Shaping a minibinder for DNA polymerase III subunit theta

One helical leucine stands out on the target, DNA polymerase III subunit theta of Gammaproteobacteria: three side chains of the starting 93-residue minibinder converge on it. Structures and outcomes here are computed rather than measured, each effect coming from a comparison of predicted interfaces.

Target: MNIANLTQEEKDKINVDLAASGVAYKERLNMPVVASEVERQQPAHLREYFNERLVFYRDRSEKLPDGKSVQYLKKEKYINCDKL

Starting binder: SLKDEVKKAFKNNKAFYEKKGLSEFNLPGGAMGAVAGLNMPPEKKAEFALEFVEEEEAKFNKYVEKNPDIIKEAEKMKEEYEFAKEMLEEILS

Predicted starting complex, target first:
Amino acid sequence: MNIANLTQEEKDKINVDLAASGVAYKERLNMPVVASEVERQQPAHLREYFNERLVFYRDRSEKLPDGKSVQYLKKEKYINCDKL
Amino acid sequence: SLKDEVKKAFKNNKAFYEKKGLSEFNLPGGAMGAVAGLNMPPEKKAEFALEFVEEEEAKFNKYVEKNPDIIKEAEKMKEEYEFAKEMLEEILS
């Protein structure tokens, strides 16, 4: 995609992709999110696209550690000798 | 600047989830969720989010070089950075 020459529809789809990926990310980490509410916030003509992208991002997200795994990497537990 | 707004969104999101025991340092994918609601051109959101994730990955790699005893934990973090970059690159493709 040539970012310098994006149509408005292409720009709108980037927003939808960001929203869908954000939902999948939050769901994997058990963060507060309601996918149906995020869908309602999308332009009506792009809601089918949103749902397609959500399925894609959820599938890709399943290959990563769930929220319990990332808790082992909390900075304070592994860096007790150095400050930030 | 628009880039600074993206960085601020990441910083605010990180502080919120650190109180829940989740570190944004370990959750670079939060960049996508943090910027989705910002009022700016969508292509700039995605571009700056990718740039920020790459910057954070570089800081993480330098930290691991200085602290090799966390290598197993570092492998899990690399998966988080790869996920975030892959998603943003797909969005920008």

That leucine is the target's Leu18. All replacements are in the binder, and each mutant is built on and compared with the current lead, initially the starting design. Replacements carry forward only when their mutant takes the lead.

If Leu27Gln and Glu86Pro were adopted, would they be worth keeping? Prediction: No, binding declines. Loop residue Leu27 packs against the target's Tyr25, Leu29 and Val70, while Glu86 in helix 4 forms a salt bridge with target Arg60. The mutant has no reliable pose. A polar group on a greasy patch or a proline within a helix could each be responsible.

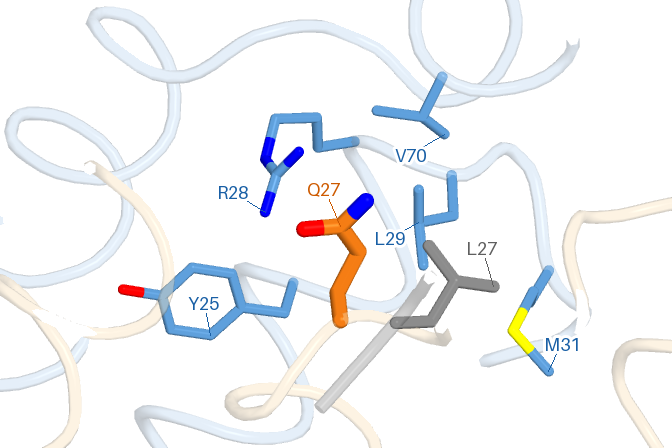
Leu27Gln near target Tyr25, Leu29 and Val70, with the old side chain gray, the new one orange and target residues blue. Throughout, dashed lines are the polar contacts of just the one model drawn; the discussion ignores those that don't recur across predictions.

Phe25Leu with Phe83Tyr: good idea or bad idea? Prediction: Good idea; affinity rises greatly, and this becomes the current lead. Loop position 25 goes from no steady contact to grazing the target's Tyr25. In helix 4, Tyr83 keeps phenylalanine's contacts with target Arg60 and Leu64 and adds Ser61. A hydroxyl-bearing ring plausibly suits this partly polar surface, though neither replacement is tested alone.

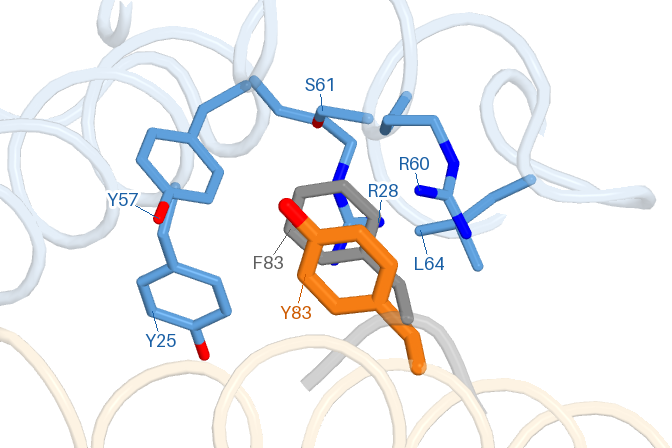
Phe83Tyr beside target Arg60, Ser61 and Leu64.

What is the expected effect of Pro42Ala with Glu80Ile? Prediction: Binding diminishes sharply. Pro42 in helix 3 rests on the target's Lys11, Ile14 and Asn15, and Glu80 in helix 4 pairs with target Arg28. No dependable pose emerges, perhaps because alanine covers less surface and isoleucine cannot pair with a charge.

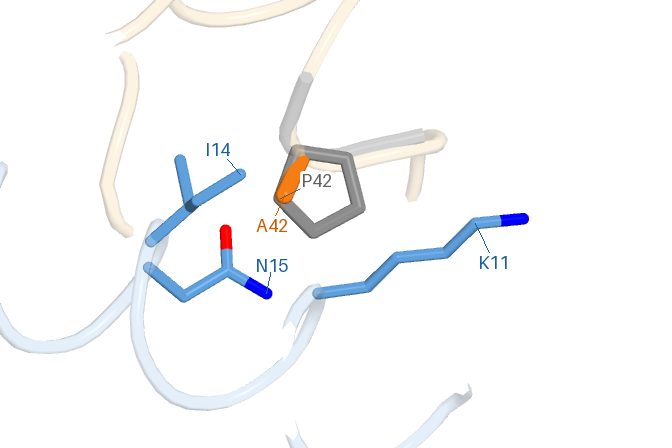
Pro42Ala beside target Lys11, Ile14 and Asn15.

Is the Glu86Tyr mutant worse at binding than the current lead? Prediction: Yes, much worse. The ring lies against the target's Phe56 and Arg60, but the salt bridge to Arg60 disappears, as does the one from binder Glu90 to target Arg53. This stretch of helix 4 appears to need charge pairing more than added packing.

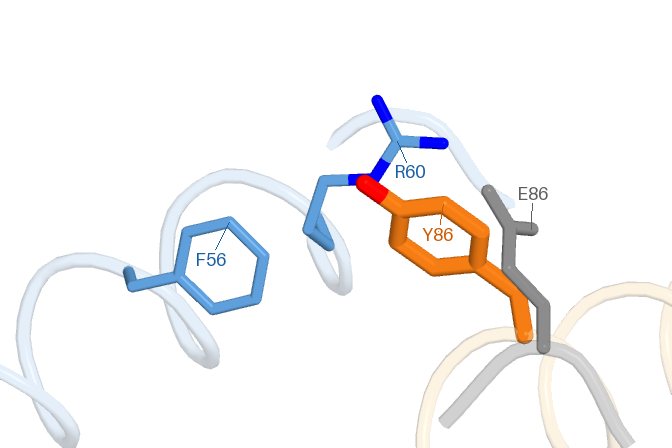
Glu86Tyr beside target Phe56 and Arg60.

Where does Met32Val land relative to the current lead? Prediction: Far below it. Met32 in helix 2 reaches the target's Leu18 and Ser21, whereas valine reaches only Leu18. Binder Tyr83 and Met87 also each lose a contact. The short, branched side chain probably fills this space less well than flexible methionine.

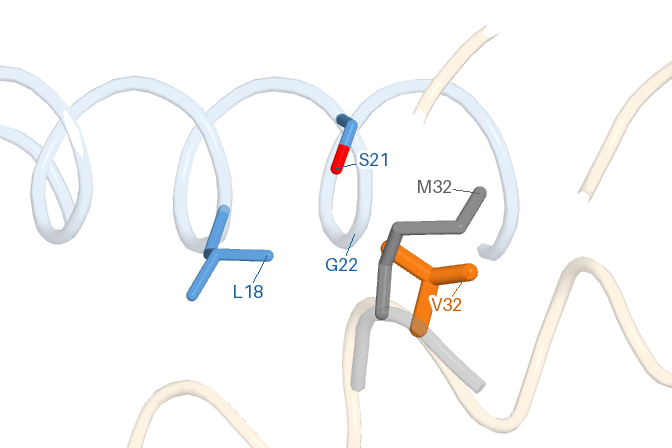
Met32Val near target Leu18, Ser21 and Gly22.

Should we expect Lys76Phe to leave binding intact, or change it? Prediction: Change it for the better, making this the current lead. Lys76 in helix 4 only brushes the target's Ser69, but phenylalanine packs against target Gln71 and Tyr72, and the pose shifts. The ring likely offers a broad surface that lysine lacks.

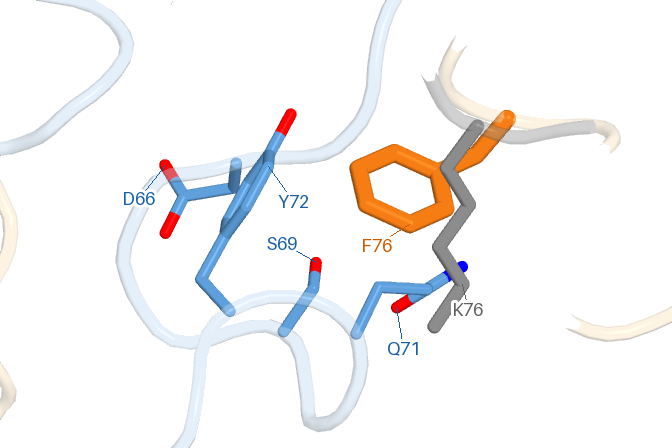
Lys76Phe near target Ser69, Gln71 and Tyr72.

Would Leu25Phe and Glu73Gln be worth keeping? Prediction: Yes, binding improves, and the mutant takes the lead. Loop position 25 regains its original phenylalanine, with no steady contact before or after. In helix 4, Gln73 meets the target's Tyr78 where glutamate had no lasting partner, and binder Lys20 gains target Met31. A neutral amide may lie more comfortably against a ring, but the credit cannot be divided.

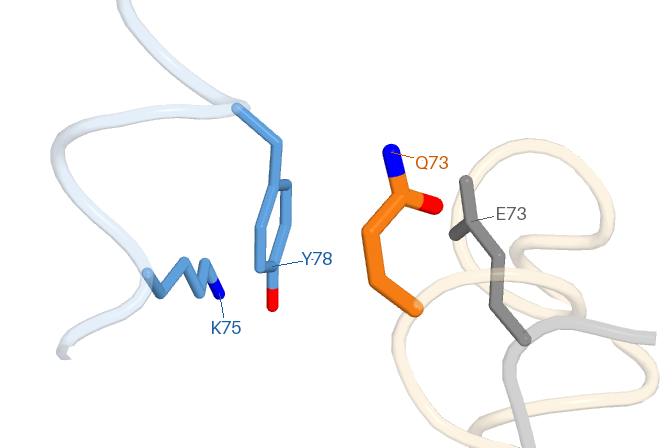
Glu73Gln near target Lys75 and Tyr78.

Is Ala46Val with Tyr83Phe a good or a bad idea? Prediction: Bad idea; binding drops steeply. Position 46 in helix 3 goes from skimming the target's Ile14 to packing on its Leu18. Position 83 loses target Lys63, and so does binder Glu86, which had a salt bridge to it. The missing hydroxyl may matter, although valine could also crowd the interface.

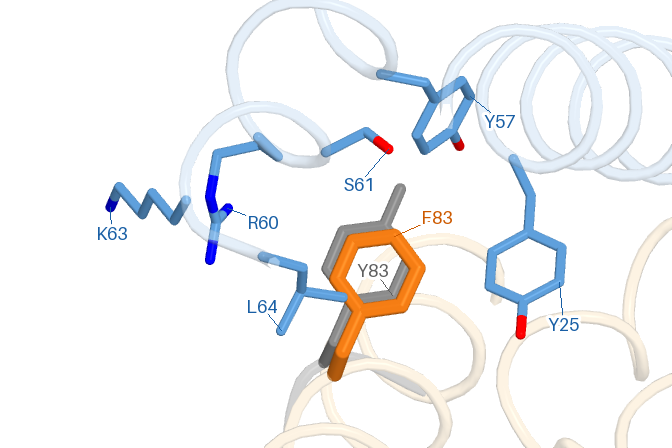
Tyr83Phe near target Arg60, Ser61, Lys63 and Leu64.

In short, what should Tyr17Ile with Gly21Trp do to binding? Prediction: Weaken it greatly. Tyr17 in helix 1 spans the target's Tyr25, Leu29 and Met31, while isoleucine keeps only Met31. Loop residue Gly21 makes a backbone hydrogen bond with target Lys74, which tryptophan trades for glancing contacts. The loop may need glycine's flexibility to hold that bond.

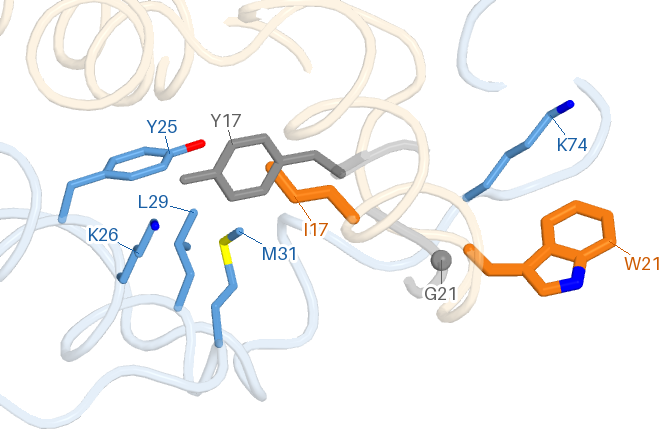
Gly21Trp and Tyr17Ile near target Tyr25, Leu29, Met31 and Lys74.

Does the mutant with Leu27Met and Ile91Arg bind worse than the current lead? Prediction: Yes, far worse. Loop residue Leu27 now sits on the target's Tyr72, and Ile91 in helix 4 on its Ile14, Asp17 and Leu18. The mutant's pose is too uncertain to read. Arginine seems a poor fit for a largely hydrophobic patch, even with an aspartate nearby, but methionine may share the blame.

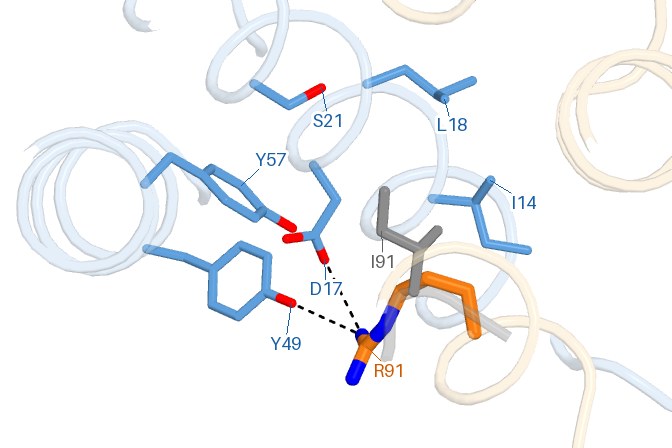
Ile91Arg near target Ile14, Asp17 and Leu18.

Where does Ser23Met with Ala36Leu rank against the current lead? Prediction: Well below it. Loop position 23 keeps its backbone hydrogen bond with the target's Tyr72, while position 36 in helix 2 moves from target Leu18 to Ala19. The hydrogen bonds from binder Gly21 to target Lys74 and binder Glu80 to target Tyr25 vanish. Extra bulk may disturb a close fit.

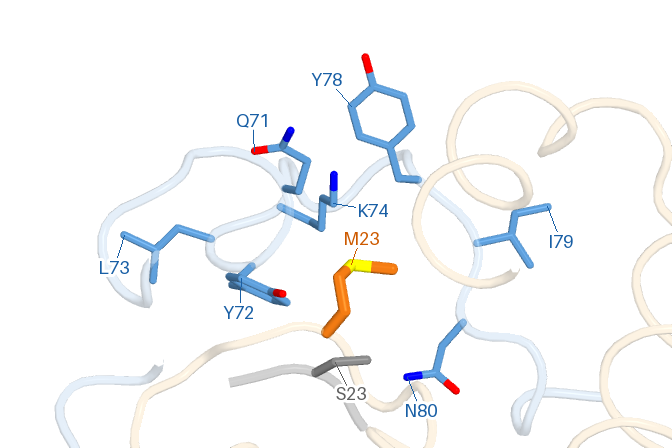
Ser23Met near target Gln71, Tyr72, Leu73 and Lys74.

Will Lys20Gly and Leu22Lys leave binding intact, or change it? Prediction: Change it, much for the worse. Lys20 in helix 1 lies against the target's Met31 and Pro32, and loop residue Leu22 against its Met31 and Tyr72. Neither new residue keeps a steady contact, suggesting that this region wants nonpolar surface, including lysine's hydrocarbon stem.

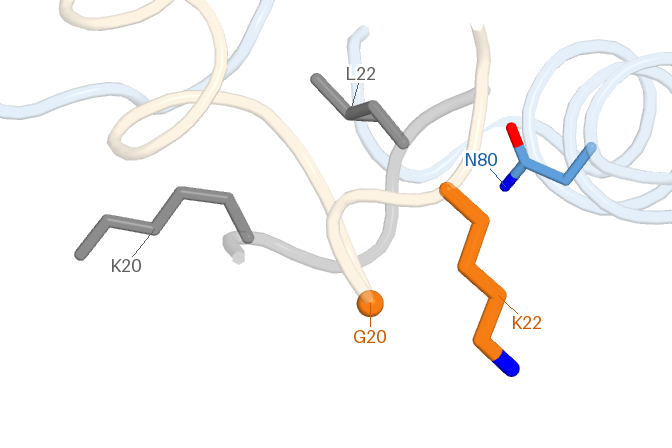
Leu22Lys and Lys20Gly with target Asn80, the old binder laid onto the new pose.

If Glu18Leu and Glu80Arg were adopted, would they be worth keeping? Prediction: No, binding falls heavily. Position 18 in helix 1 gives up a faint touch on the target's Lys74. In the current lead, Glu80 hydrogen-bonds to target Tyr25 and Tyr72 and packs on both and on Leu64; arginine keeps only Leu64, and the pose shifts. A carboxylate is probably the better partner for the tyrosine hydroxyls.

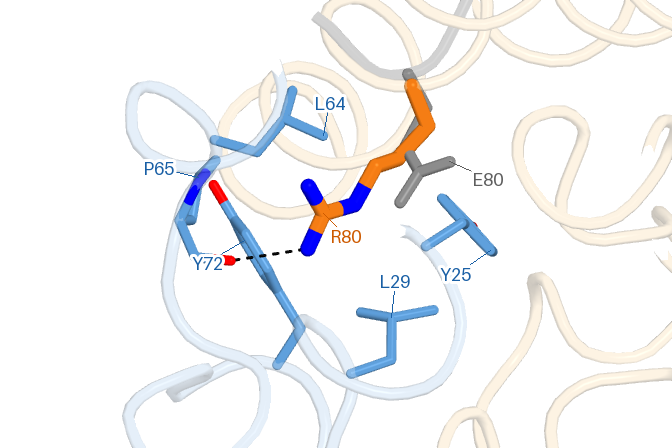
Glu80Arg near target Tyr25, Leu64 and Tyr72.

Glu18Gln with Glu79Phe: good idea or bad? Prediction: Bad idea; binding drops. Position 18 again loses the target's Lys74, while position 79 in helix 4 goes from light contact to packing on target Pro65. Binder Tyr17, Lys20 and Leu22 each lose a partner, which may outweigh that gain.

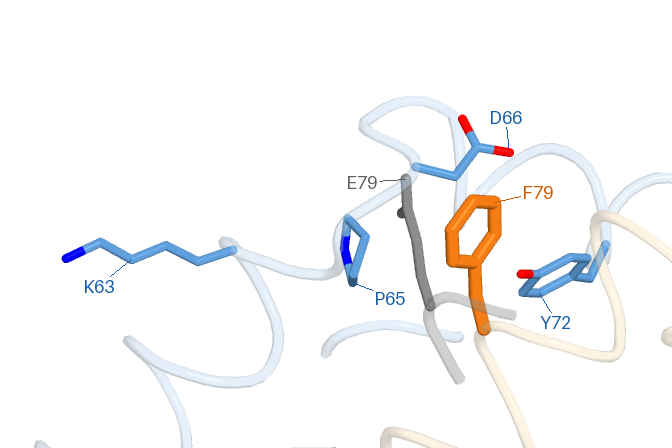
Glu79Phe near target Lys63, Pro65 and Asp66.

What effect is expected from Glu43Met with Gln73Phe? Prediction: Diminished binding. Position 43 in helix 3 leaves the target's Ile3 and Leu6 for Ile14, and position 73 leaves target Tyr78 for Lys77. Binder Ile91 meanwhile loses target Ile14. The greasier side chains seem to rearrange contacts more than add to them.

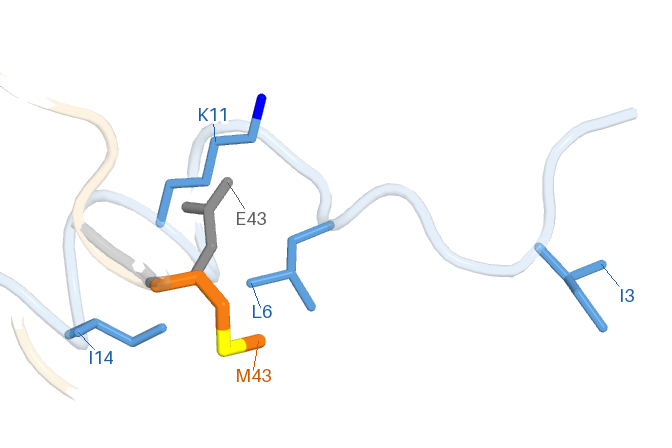
Glu43Met near target Ile3, Leu6 and Ile14.

Is the Ile70Val mutant a worse binder than the current lead? Prediction: No, it is about equivalent, and the lead stays. Neither side chain at this helix 4 position steadily touches the target, which may explain the indifference, although binder Glu43 loses target Ile3.

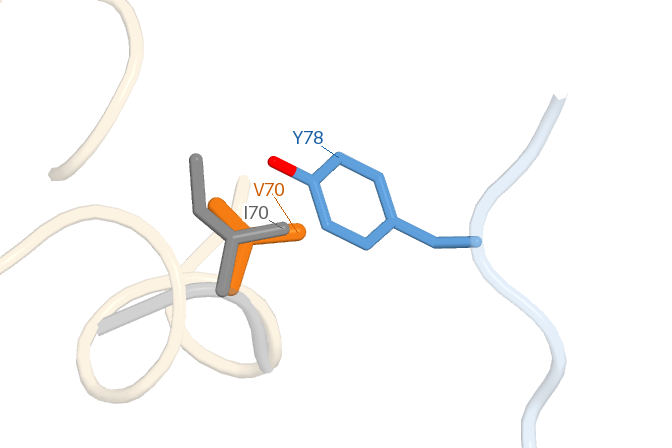
Ile70Val with target Tyr78.

Where does Glu24Tyr with Met87Ala land relative to the current lead? Prediction: Far below it. Loop position 24 trades a slight touch on the target's Lys75 for packing on its Ile79. Met87 in helix 4 covers target Tyr57 and Arg60, which alanine scarcely reaches, and binder Tyr83 and Ile91 also lose contacts. Hollowing out this face plausibly costs more than the new ring returns.

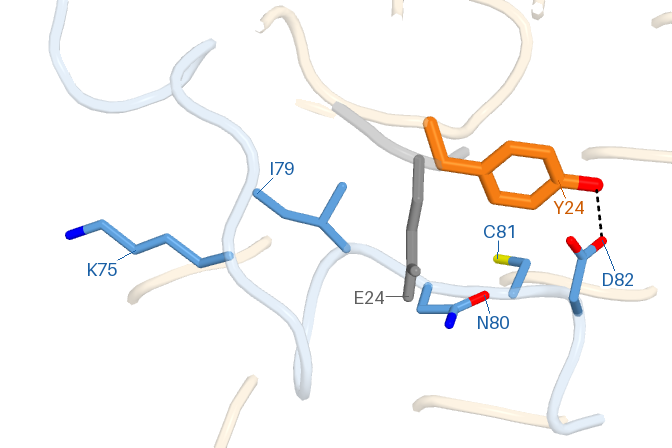
Glu24Tyr near target Lys75 and Ile79.

The best design overall carries Glu73Gln, Lys76Phe and Phe83Tyr, with position 25 back at phenylalanine. It has a confidently modelled interface and is predicted to bind far better than the start.

Final binder: SLKDEVKKAFKNNKAFYEKKGLSEFNLPGGAMGAVAGLNMPPEKKAEFALEFVEEEEAKFNKYVEKNPDIIKQAEFMKEEYEYAKEMLEEILS

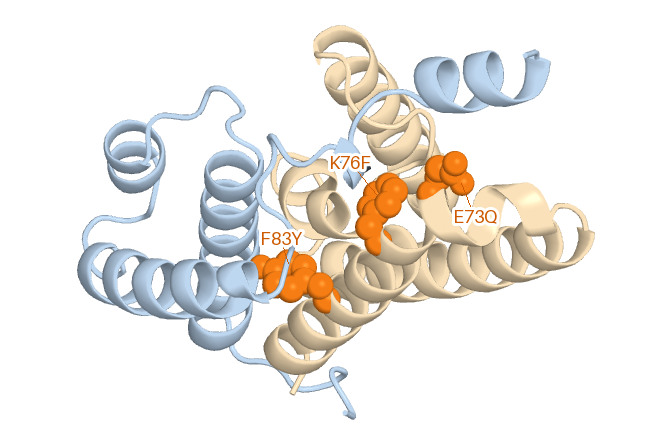
The whole final complex, with the target pale blue, the binder pale orange and side chains that differ from the start as orange spheres.

The predictions favor a binder whose helix 4 runs along the target with varied chemistry: glutamine at 73 against target Tyr78, an aromatic ring at 76 against target Gln71 and Tyr72, and glutamate at 80 between target Tyr25 and Tyr72. Further along, they favor tyrosine at 83 and methionine at 87 around target Arg60, with glutamates at 86 and 90 pairing with target Arg60, Lys63 and Arg53.

Around the target's Leu18 and Ile14, they favor a fitted nonpolar set of binder Met32, Ala36, Pro42 and Ile91. Binder Tyr17, Lys20 and Leu22 cover target Met31, while binder Gly21 and Ser23 supply backbone hydrogen bonds. The evidence is most direct at binder positions 32, 76 and 86, where replacements with a clear effect come singly. The predictions argue against shortening the methionines, removing the contacting acids of helix 4, putting charges on nonpolar patches, and adding bulk where small residues already fit.